# Side-chain replacements in a nanobody against Nostoc Cas6/Cmx6

A loop leucine just past the end of a β-strand marks this site on the type I-MYXAN CRISPR-associated protein Cas6/Cmx6 from an unclassified Nostoc. Every complementarity-determining region (CDR) of the starting nanobody reaches it.

Target sequence, possibly only part of the protein: MDLIFNLIGETVPLDHGHELFSAIAHFEPELHKLNTVGIHTIVGIPKEGVIQLTKNSRLRIRLPVDQVRLVYPLAGKSLKIGKHTIRLGIPEIYLLEPAERLRSRIVIIQGYQEPGC

Starting nanobody: QVQLQESGGGLVQPGGSLRLSCAASGLTSNNYFMGWFRQAPGKEREFVAMIIIIAGFTDYADSVKGRFTISRDNGKNTVYLQMDSLKPEDTAVYYCAATPSRRLRSLSPEGFDSWGQGTQVTVSS

This is the structural model for those sequences.
Amino acid sequence: MDLIFNLIGETVPLDHGHELFSAIAHFEPELHKLNTVGIHTIVGIPKEGVIQLTKNSRLRIRLPVDQVRLVYPLAGKSLKIGKHTIRLGIPEIYLLEPAERLRSRIVIIQGYQEPGC
Amino acid sequence: QVQLQESGGGLVQPGGSLRLSCAASGLTSNNYFMGWFRQAPGKEREFVAMIIIIAGFTDYADSVKGRFTISRDNGKNTVYLQMDSLKPEDTAVYYCAATPSRRLRSLSPEGFDSWGQGTQVTVSS
């Protein structure tokens, strides 16, 4: 399934994958032990070491349906990503078809795993 | 074509309990969402509870957390709303809702495509 969060904030670091994962895992440490959760990098306008968020910038997290309890509680939380802060809204939820799940596992298994917080 | 039928409404004293049922027909998979909404006289229809059918995951409005429980029947297309510790402010028409589509955009009424006719719950001494 996909959880897709709207973002409230201005910028994230240009290379934010590590710090994004760490910020999420702060709320759910079990994520350090899993390889089933795909956290997409945030897309925006790159400028001088930062990404400027646009109204279309969202945080997409792809996960097995039995792990939704680990990620859904991020709704309404603020994430510290290095020196940047973003707030998450209530997510849109998409349930993938079997064919989409197969393609998604090929495309999405680029989730960033951090051995520490 | 999804059809929803609520039952189990009635009159109850404060502190009492009721169990609402919603029988669903026309669902062809378990890739959908169901919810309960309520509408008090002169108010807008508001979110009460949601369940992701395939996941068994639930969410609730803050006003009902710890008092209400949404659940599903295994092997049947029926969801329940167990309402405990009922208060006069819980008085409303309760609606079952479903999104037969595989997307839930919001927990507002606009996020749901199919609706039951409603069942009255009255909490009064």
């Amino acid at each position: 399934m996909d959880l897709i969060f709207n973002l409230i904030g201005e910028t994230v670091p240009l290379d934010h994958g590590h710090e994004l994962f760490s910020a999420i895992a702060h709320f759910e440490p079990e994520l350090h032990k899993l390889n089933t959760v795909g956290i997409h990098t945030i897309v925006g306008i790159p400028k001088e070491g930062v990404i400027q968020l646009t109204k279309n910038s969202r945080l997409r997290i792809r996960l097995p349906v039995d792990q939704v309890r680990l990620v859904y509680p991020l709704a309404g939380k603020s994430l510290k990503i290095g020196k940047h802060t973003i707030r998450l809204g209530i997510p849109e939820i998409y349930l993938l078809e079997p064919a989409e799940r197969l393609r998604s596992r090929i495309v999405i298994i680029q989730g960033y795993q951090e051995p520490g917080c | 074509q999804v059809q929803l039928q609520e039952s189990g409404g009635g009159l109850v004293q404060p502190g009492g309990s009721l169990r609402l049922s919603c029988a669903a027909s026309g669902l062809t998979s378990n890739n959908y969402f169901m919810g309960w909404f309520r509408q008090a006289p002169g108010k807008e229809r508001e979110f009460v509870a949601m369940i992701i059918i395939i996941a068994g995951f639930t969410d609730y409005a803050d006003s009902v957390k710890g008092r209400f429980t949404i659940s599903r029947d295994n092997g049947k297309n029926t969801v329940y709303l167990q309402m405990d510790s009922l208060k006069p402010e819980d008085t409303a028409v309760y609606y079952c809702a479903a999104t037969p589509s595989r997307r839930l955009r919001s927990l507002s009424p606009e996020g749901f495509d199919s609706w039951g006719q409603g069942t009255q719950v009255t909490v009064s001494s």

All structures and binding effects come from a predictive model's assessment of the interface, not from measurement. Numbering is sequential along each chain and follows no antibody scheme.

The leucine, target L95, follows a strand carrying E92, I93 and Y94, near a helix bearing V68, R69 and Y72. Each trial makes replacements in the nanobody and is compared with the parent sequence, the best design up to that point.

## The target's strand and neighbouring helix

Trial 1 combines F33W and A55V and gives a far poorer predicted binder. In the parent sequence, F33 of CDR1 rests on target I93 and L95, and A55 of CDR2 meets target V65. The variant has no reliable placement. Both replacements add bulk, so crowding is plausible, but neither is tested alone.

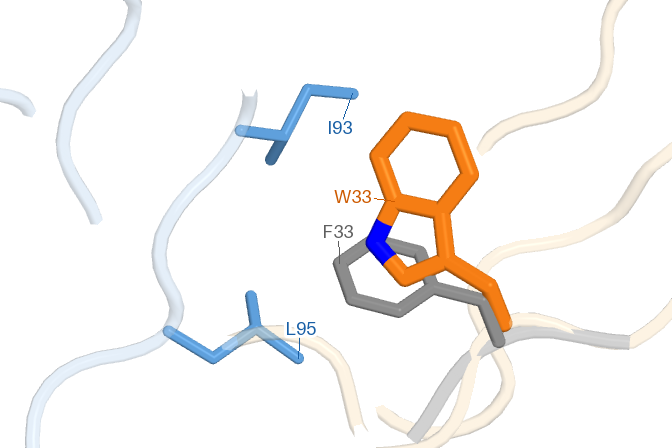
F33W overlaid on the parent pose beside target I93 and L95, with the old side chain gray, the new one orange and target residues blue. Throughout, dashed lines are the polar contacts of just the one model drawn; the text counts only contacts that most of the models share.

In trial 2, F57Q causes a large predicted loss. The CDR2 phenylalanine lies across V68, R69 and Y72 of the target helix, whereas the glutamine variant cannot be positioned with confidence. A flexible polar amide probably cannot substitute for the broad nonpolar ring.

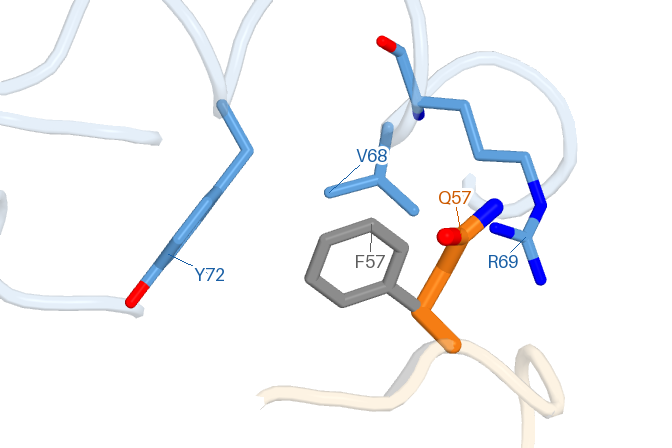
F57Q overlaid on the parent pose, with target V68, R69 and Y72.

Trial 3, G56I with D59L, is far inferior by the score. Binder G56 has no persistent target contact, while D59 touches target Y72 and hydrogen-bonds to it. No dependable complex emerges. Leucine cannot make that bond, and isoleucine may also strain the CDR2 loop.

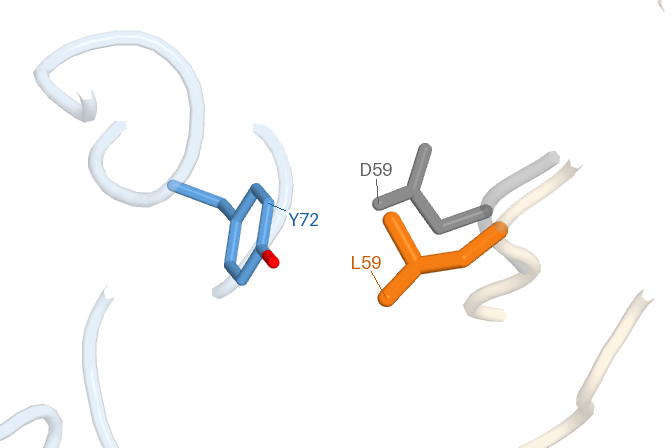
D59L beside target Y72.

F33D and R105F, paired in trial 4, underperform severely in silico. The first puts a charge where a ring covered hydrophobic target I93 and L95; the second removes a CDR3 arginine lying against acidic target E92. Either mismatch could explain why the binding mode becomes uncertain.

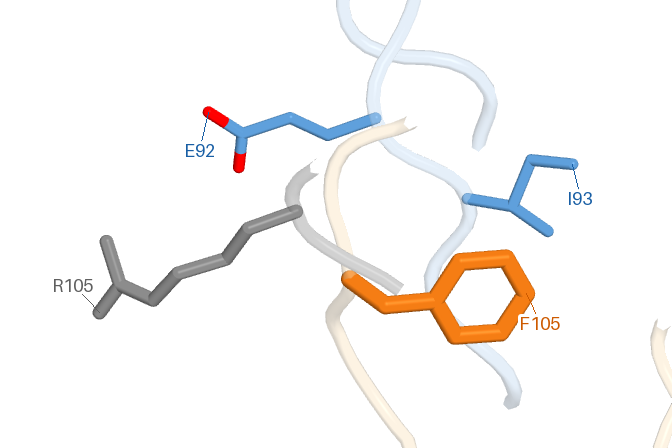
R105F with target E92 and I93.

Trial 5 introduces R102Y, with a large predicted loss. Binder R102 in CDR3 pairs with target L95 through a main-chain hydrogen bond, donates a further bond to that backbone, and forms salt bridges with target E97 and E100. The variant lacks a trustworthy pose, perhaps because a rigid, neutral ring cannot follow arginine's path along this loop.

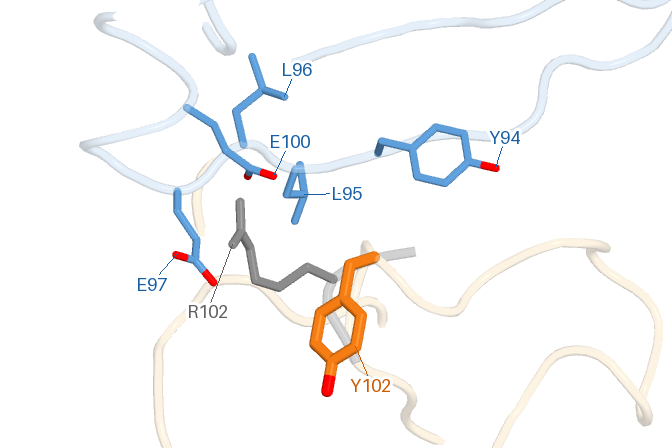
R102Y overlaid on the parent pose, with target Y94, L95, L96, E97 and E100.

L104Y makes trial 6 a much poorer predicted binder. Binder L104 sits against target I93, their backbones hydrogen-bonded. Tyrosine could make the same bond in principle, yet no convincing complex is modelled, suggesting that its larger side chain fits badly beside the strand.

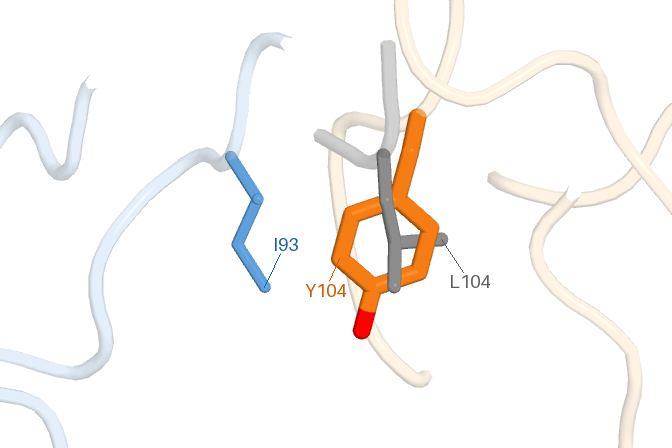
L104Y overlaid on the parent pose beside target I93.

Trial 7 joins A55D to R102M and is far inferior by the score. Aspartate brings charge next to target V65, and methionine lacks the guanidinium group with which arginine engages the loop around target L95. The variant's placement is unresolved, and this trial cannot separate the two effects.

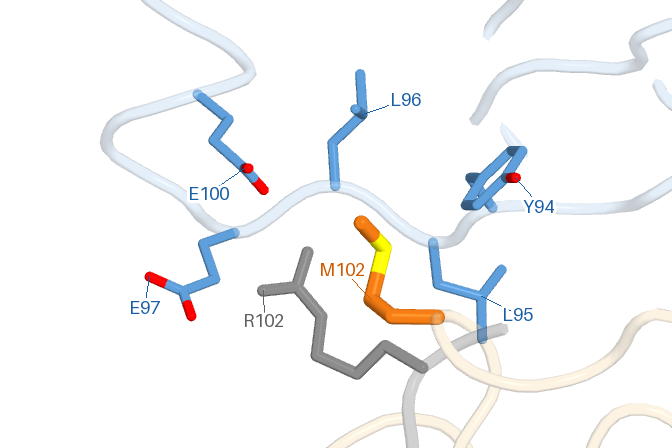
R102M overlaid on the parent pose, with target Y94, L95, L96, E97 and E100.

In trial 8, A55G with F57Y strongly underperforms in silico. Glycine removes the methyl group that meets target V65, and tyrosine adds a hydroxyl to the ring lying on the target helix. Together these modest changes leave no reliable pose, which suggests a close fit around CDR2. The starting design remains the parent sequence.

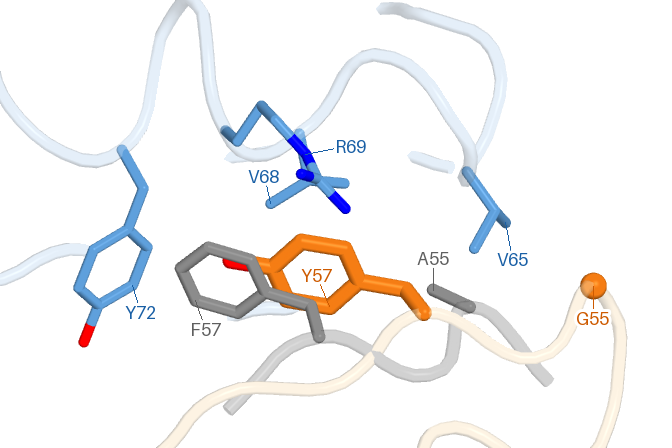
F57Y and A55G with target V65, V68, R69 and Y72.

## The flanks at target I90 and V65

Trial 9, L107R, yields a predicted gain and becomes the parent sequence. The CDR3 leucine only grazes target Y72, whereas arginine settles against target I90, probably helped by its longer reach. Binder R102 meanwhile loses its salt bridges to target E97 and E100, so these appear dispensable.

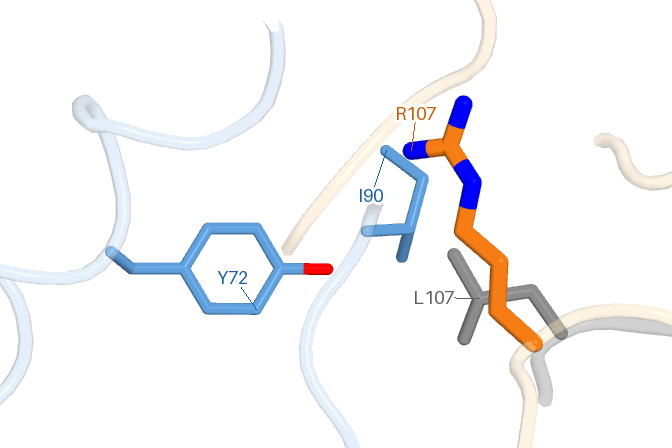
L107R with target Y72 and I90.

Trial 10 tests A55D alone, and the result is a far poorer predicted binder. Alanine's contact with target V65 gives way to a complex too uncertain to interpret. The replacement is thus damaging by itself, probably because a carboxylate is costly to desolvate against valine.

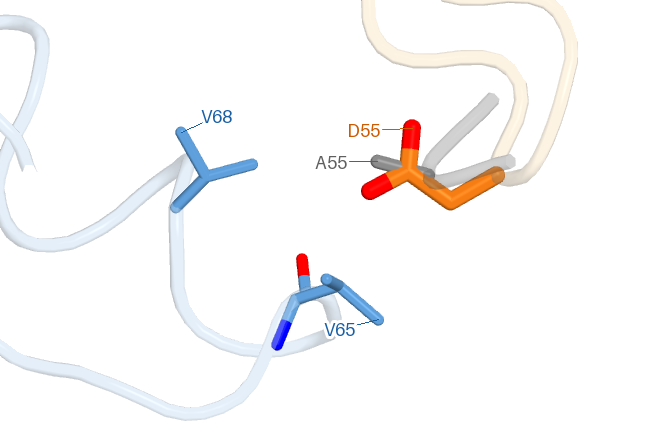
A55D overlaid on the parent pose, with target V65 and V68.

## CDR3 along the target strand

R105L and R107S together produce a large predicted loss in trial 11. In the parent sequence, R105 forms a salt bridge with target E92 and R107 leans on target I90. The new leucine only brushes target I90, P91 and E92, and the serine scarcely reaches I90. A new hydrogen bond from binder S106 to target Y72 does not compensate. The loss of either arginine may contribute.

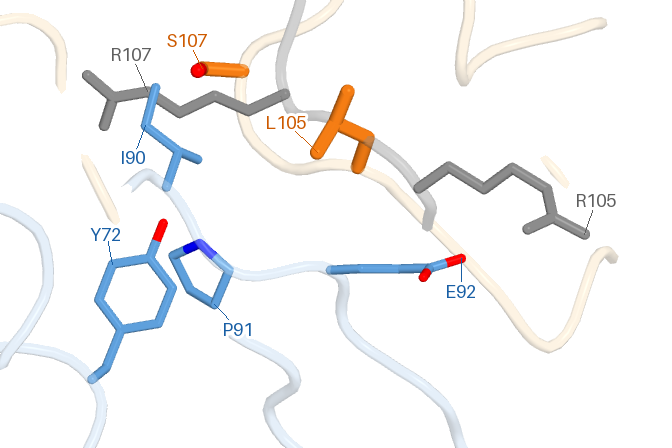
R105L and R107S with target Y72, I90, P91 and E92.

In trial 12, R102G is inferior by the score. Glycine keeps the main-chain bond to target L95 but gives up arginine's packing against target Y94, L95 and E97 and its bonds to the L95 and L96 backbone. Binder N31 gains contact with L95. The arginine side chain therefore seems useful even without its salt bridges, and despite the nearby positive charge of target R101.

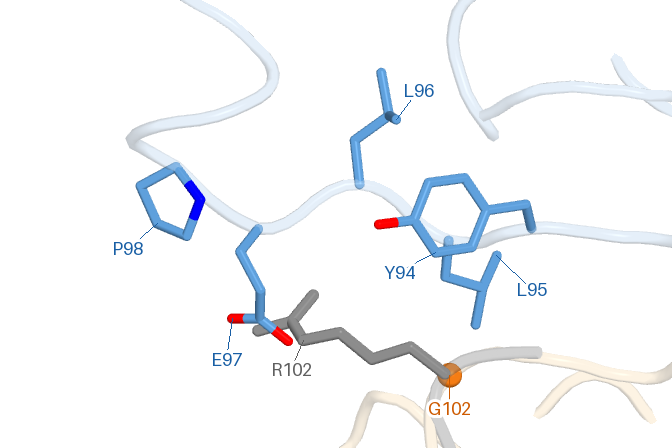
R102G with target Y94, L95, L96, E97 and P98.

Trial 13, I54A with R103K, underperforms in silico. Binder I54 in CDR2 contacts target L95, while alanine merely skims target V65. Lysine retains the salt bridge to target E92 and the contact with Y94, though not arginine's packing against E92. Reduced hydrophobic cover of L95 is a plausible cause, but it is not isolated.

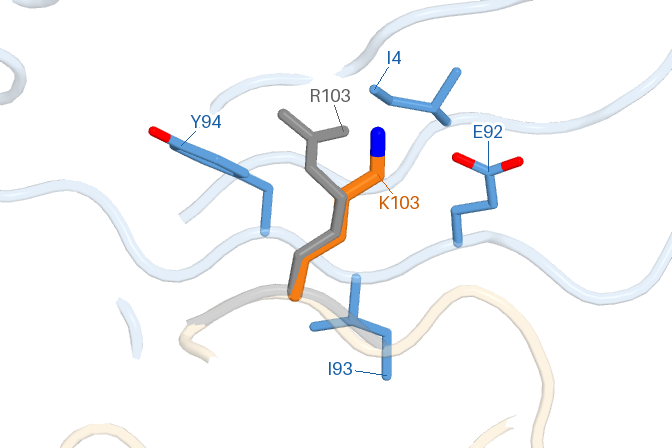
R103K with target I4, E92, I93 and Y94.

With T99S and S106A, trial 14 is superior by the score, and both replacements are carried forward. Binder position 99 has no lasting target contact before or after. Binder S106 has none either, but A106 nestles against target Y72 and P91 and forms a main-chain hydrogen bond with P91, while binder R105 stops packing against target E92. Removing the hydroxyl may let CDR3 lie closer to this largely nonpolar patch, although T99S could contribute through loop shape.

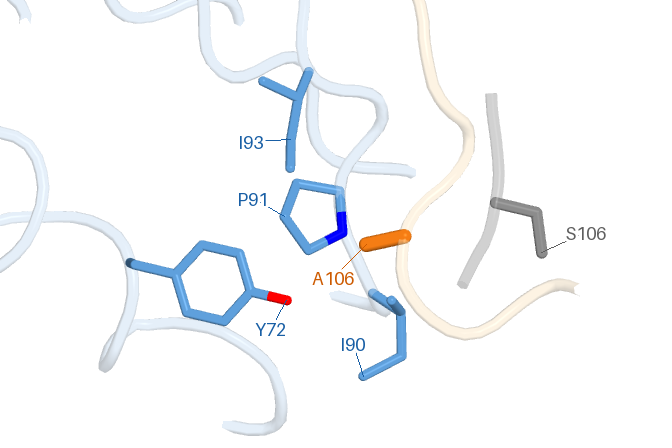
S106A with target Y72, I90, P91 and I93.

## Target Y72 and the interface rim

Trial 15 applies D59L alone and incurs a large predicted loss. Leucine still touches target Y72 but cannot hydrogen-bond to it. Elsewhere, binder Y32 and I54 leave target L95 as binder N31 gains contact with it, and binder R102 loses its bond to the target L96 backbone. The aspartate's hydrogen bond may help to align the wider interface.

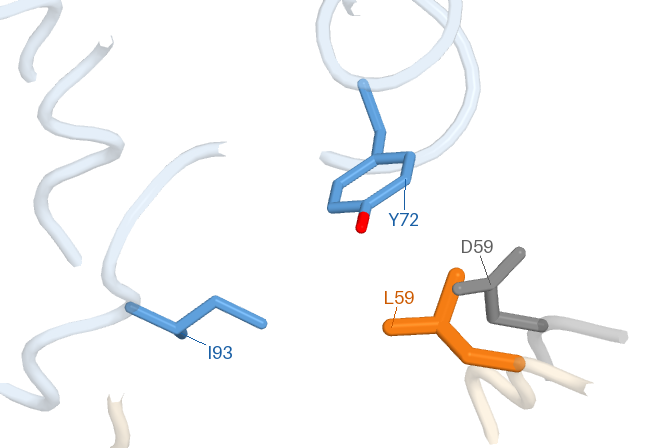
D59L with target Y72 and I93.

S29D and P100T, in trial 16, leave predicted binding essentially unchanged and are not retained. Neither the CDR1 nor the CDR3 position holds a stable target contact in either form, consistent with the neutral result. Binder I54 loses contact with target V65 at no evident cost.

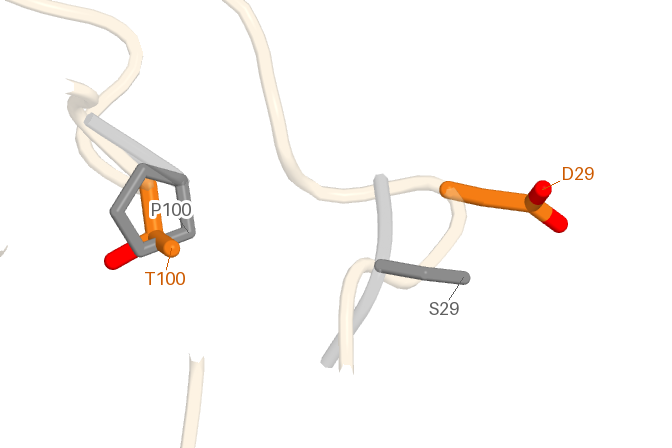
S29D and P100T, with the parent binder overlaid on the new pose and no target residue near enough to draw.

Trial 17 pairs Y32F with G56D and is about level by the score, so the parent sequence stands. Either ring at binder position 32 rests on target L95, suggesting that the hydroxyl matters little. At binder position 56, aspartate, like glycine, only grazes target R69, and no salt bridge forms despite the opposite charges.

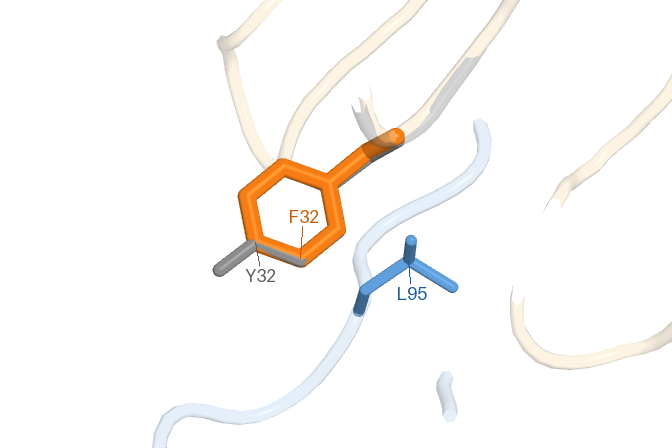
Y32F beside target L95.

## The interface as a whole

The best design overall comes from trial 14. It carries T99S, S106A and L107R, has a confidently modelled interface, and is a far better predicted binder than the starting nanobody.

Final sequence: QVQLQESGGGLVQPGGSLRLSCAASGLTSNNYFMGWFRQAPGKEREFVAMIIIIAGFTDYADSVKGRFTISRDNGKNTVYLQMDSLKPEDTAVYYCAASPSRRLRARSPEGFDSWGQGTQVTVSS

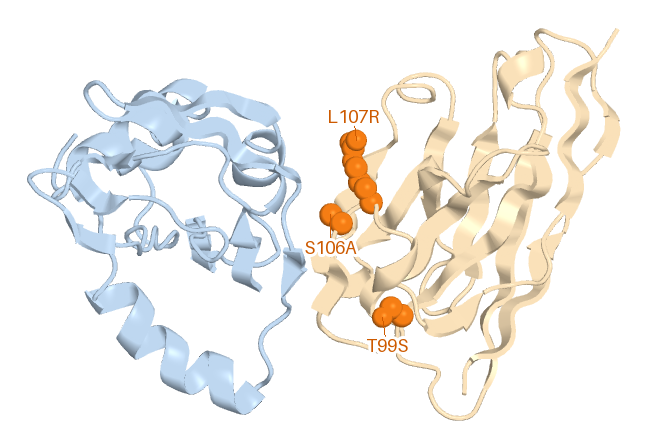
The final complex, with the target pale blue, the binder pale orange and side chains that differ from the start as orange spheres.

The predictions favor a CDR3 that runs along the target strand, with binder R102, L104 and A106 making main-chain hydrogen bonds to target L95, I93 and P91, respectively. Arginine suits position 102, where its side chain also bonds to the target backbone, and position 107, where it reaches target I90. The favored design keeps leucine at 104, a small nonpolar residue at 106, and positive residues at 103 and 105, the former paired with target E92.

Beside CDR3, the predictions favor hydrophobic cover of target V65, I93 and L95 by binder F33, I52, I54 and A55, with a ring at 32. The target helix is best met by phenylalanine at binder position 57 and a hydrogen-bonding aspartate at 59.

Single replacements argue against negative charge at binder position 55, a polar amide at 57, leucine at 59, tyrosine at 102 or 104, and removal of the side chain at 102. The evidence against altering 33, 54, 103 and 105 is weaker, because it comes only from paired replacements.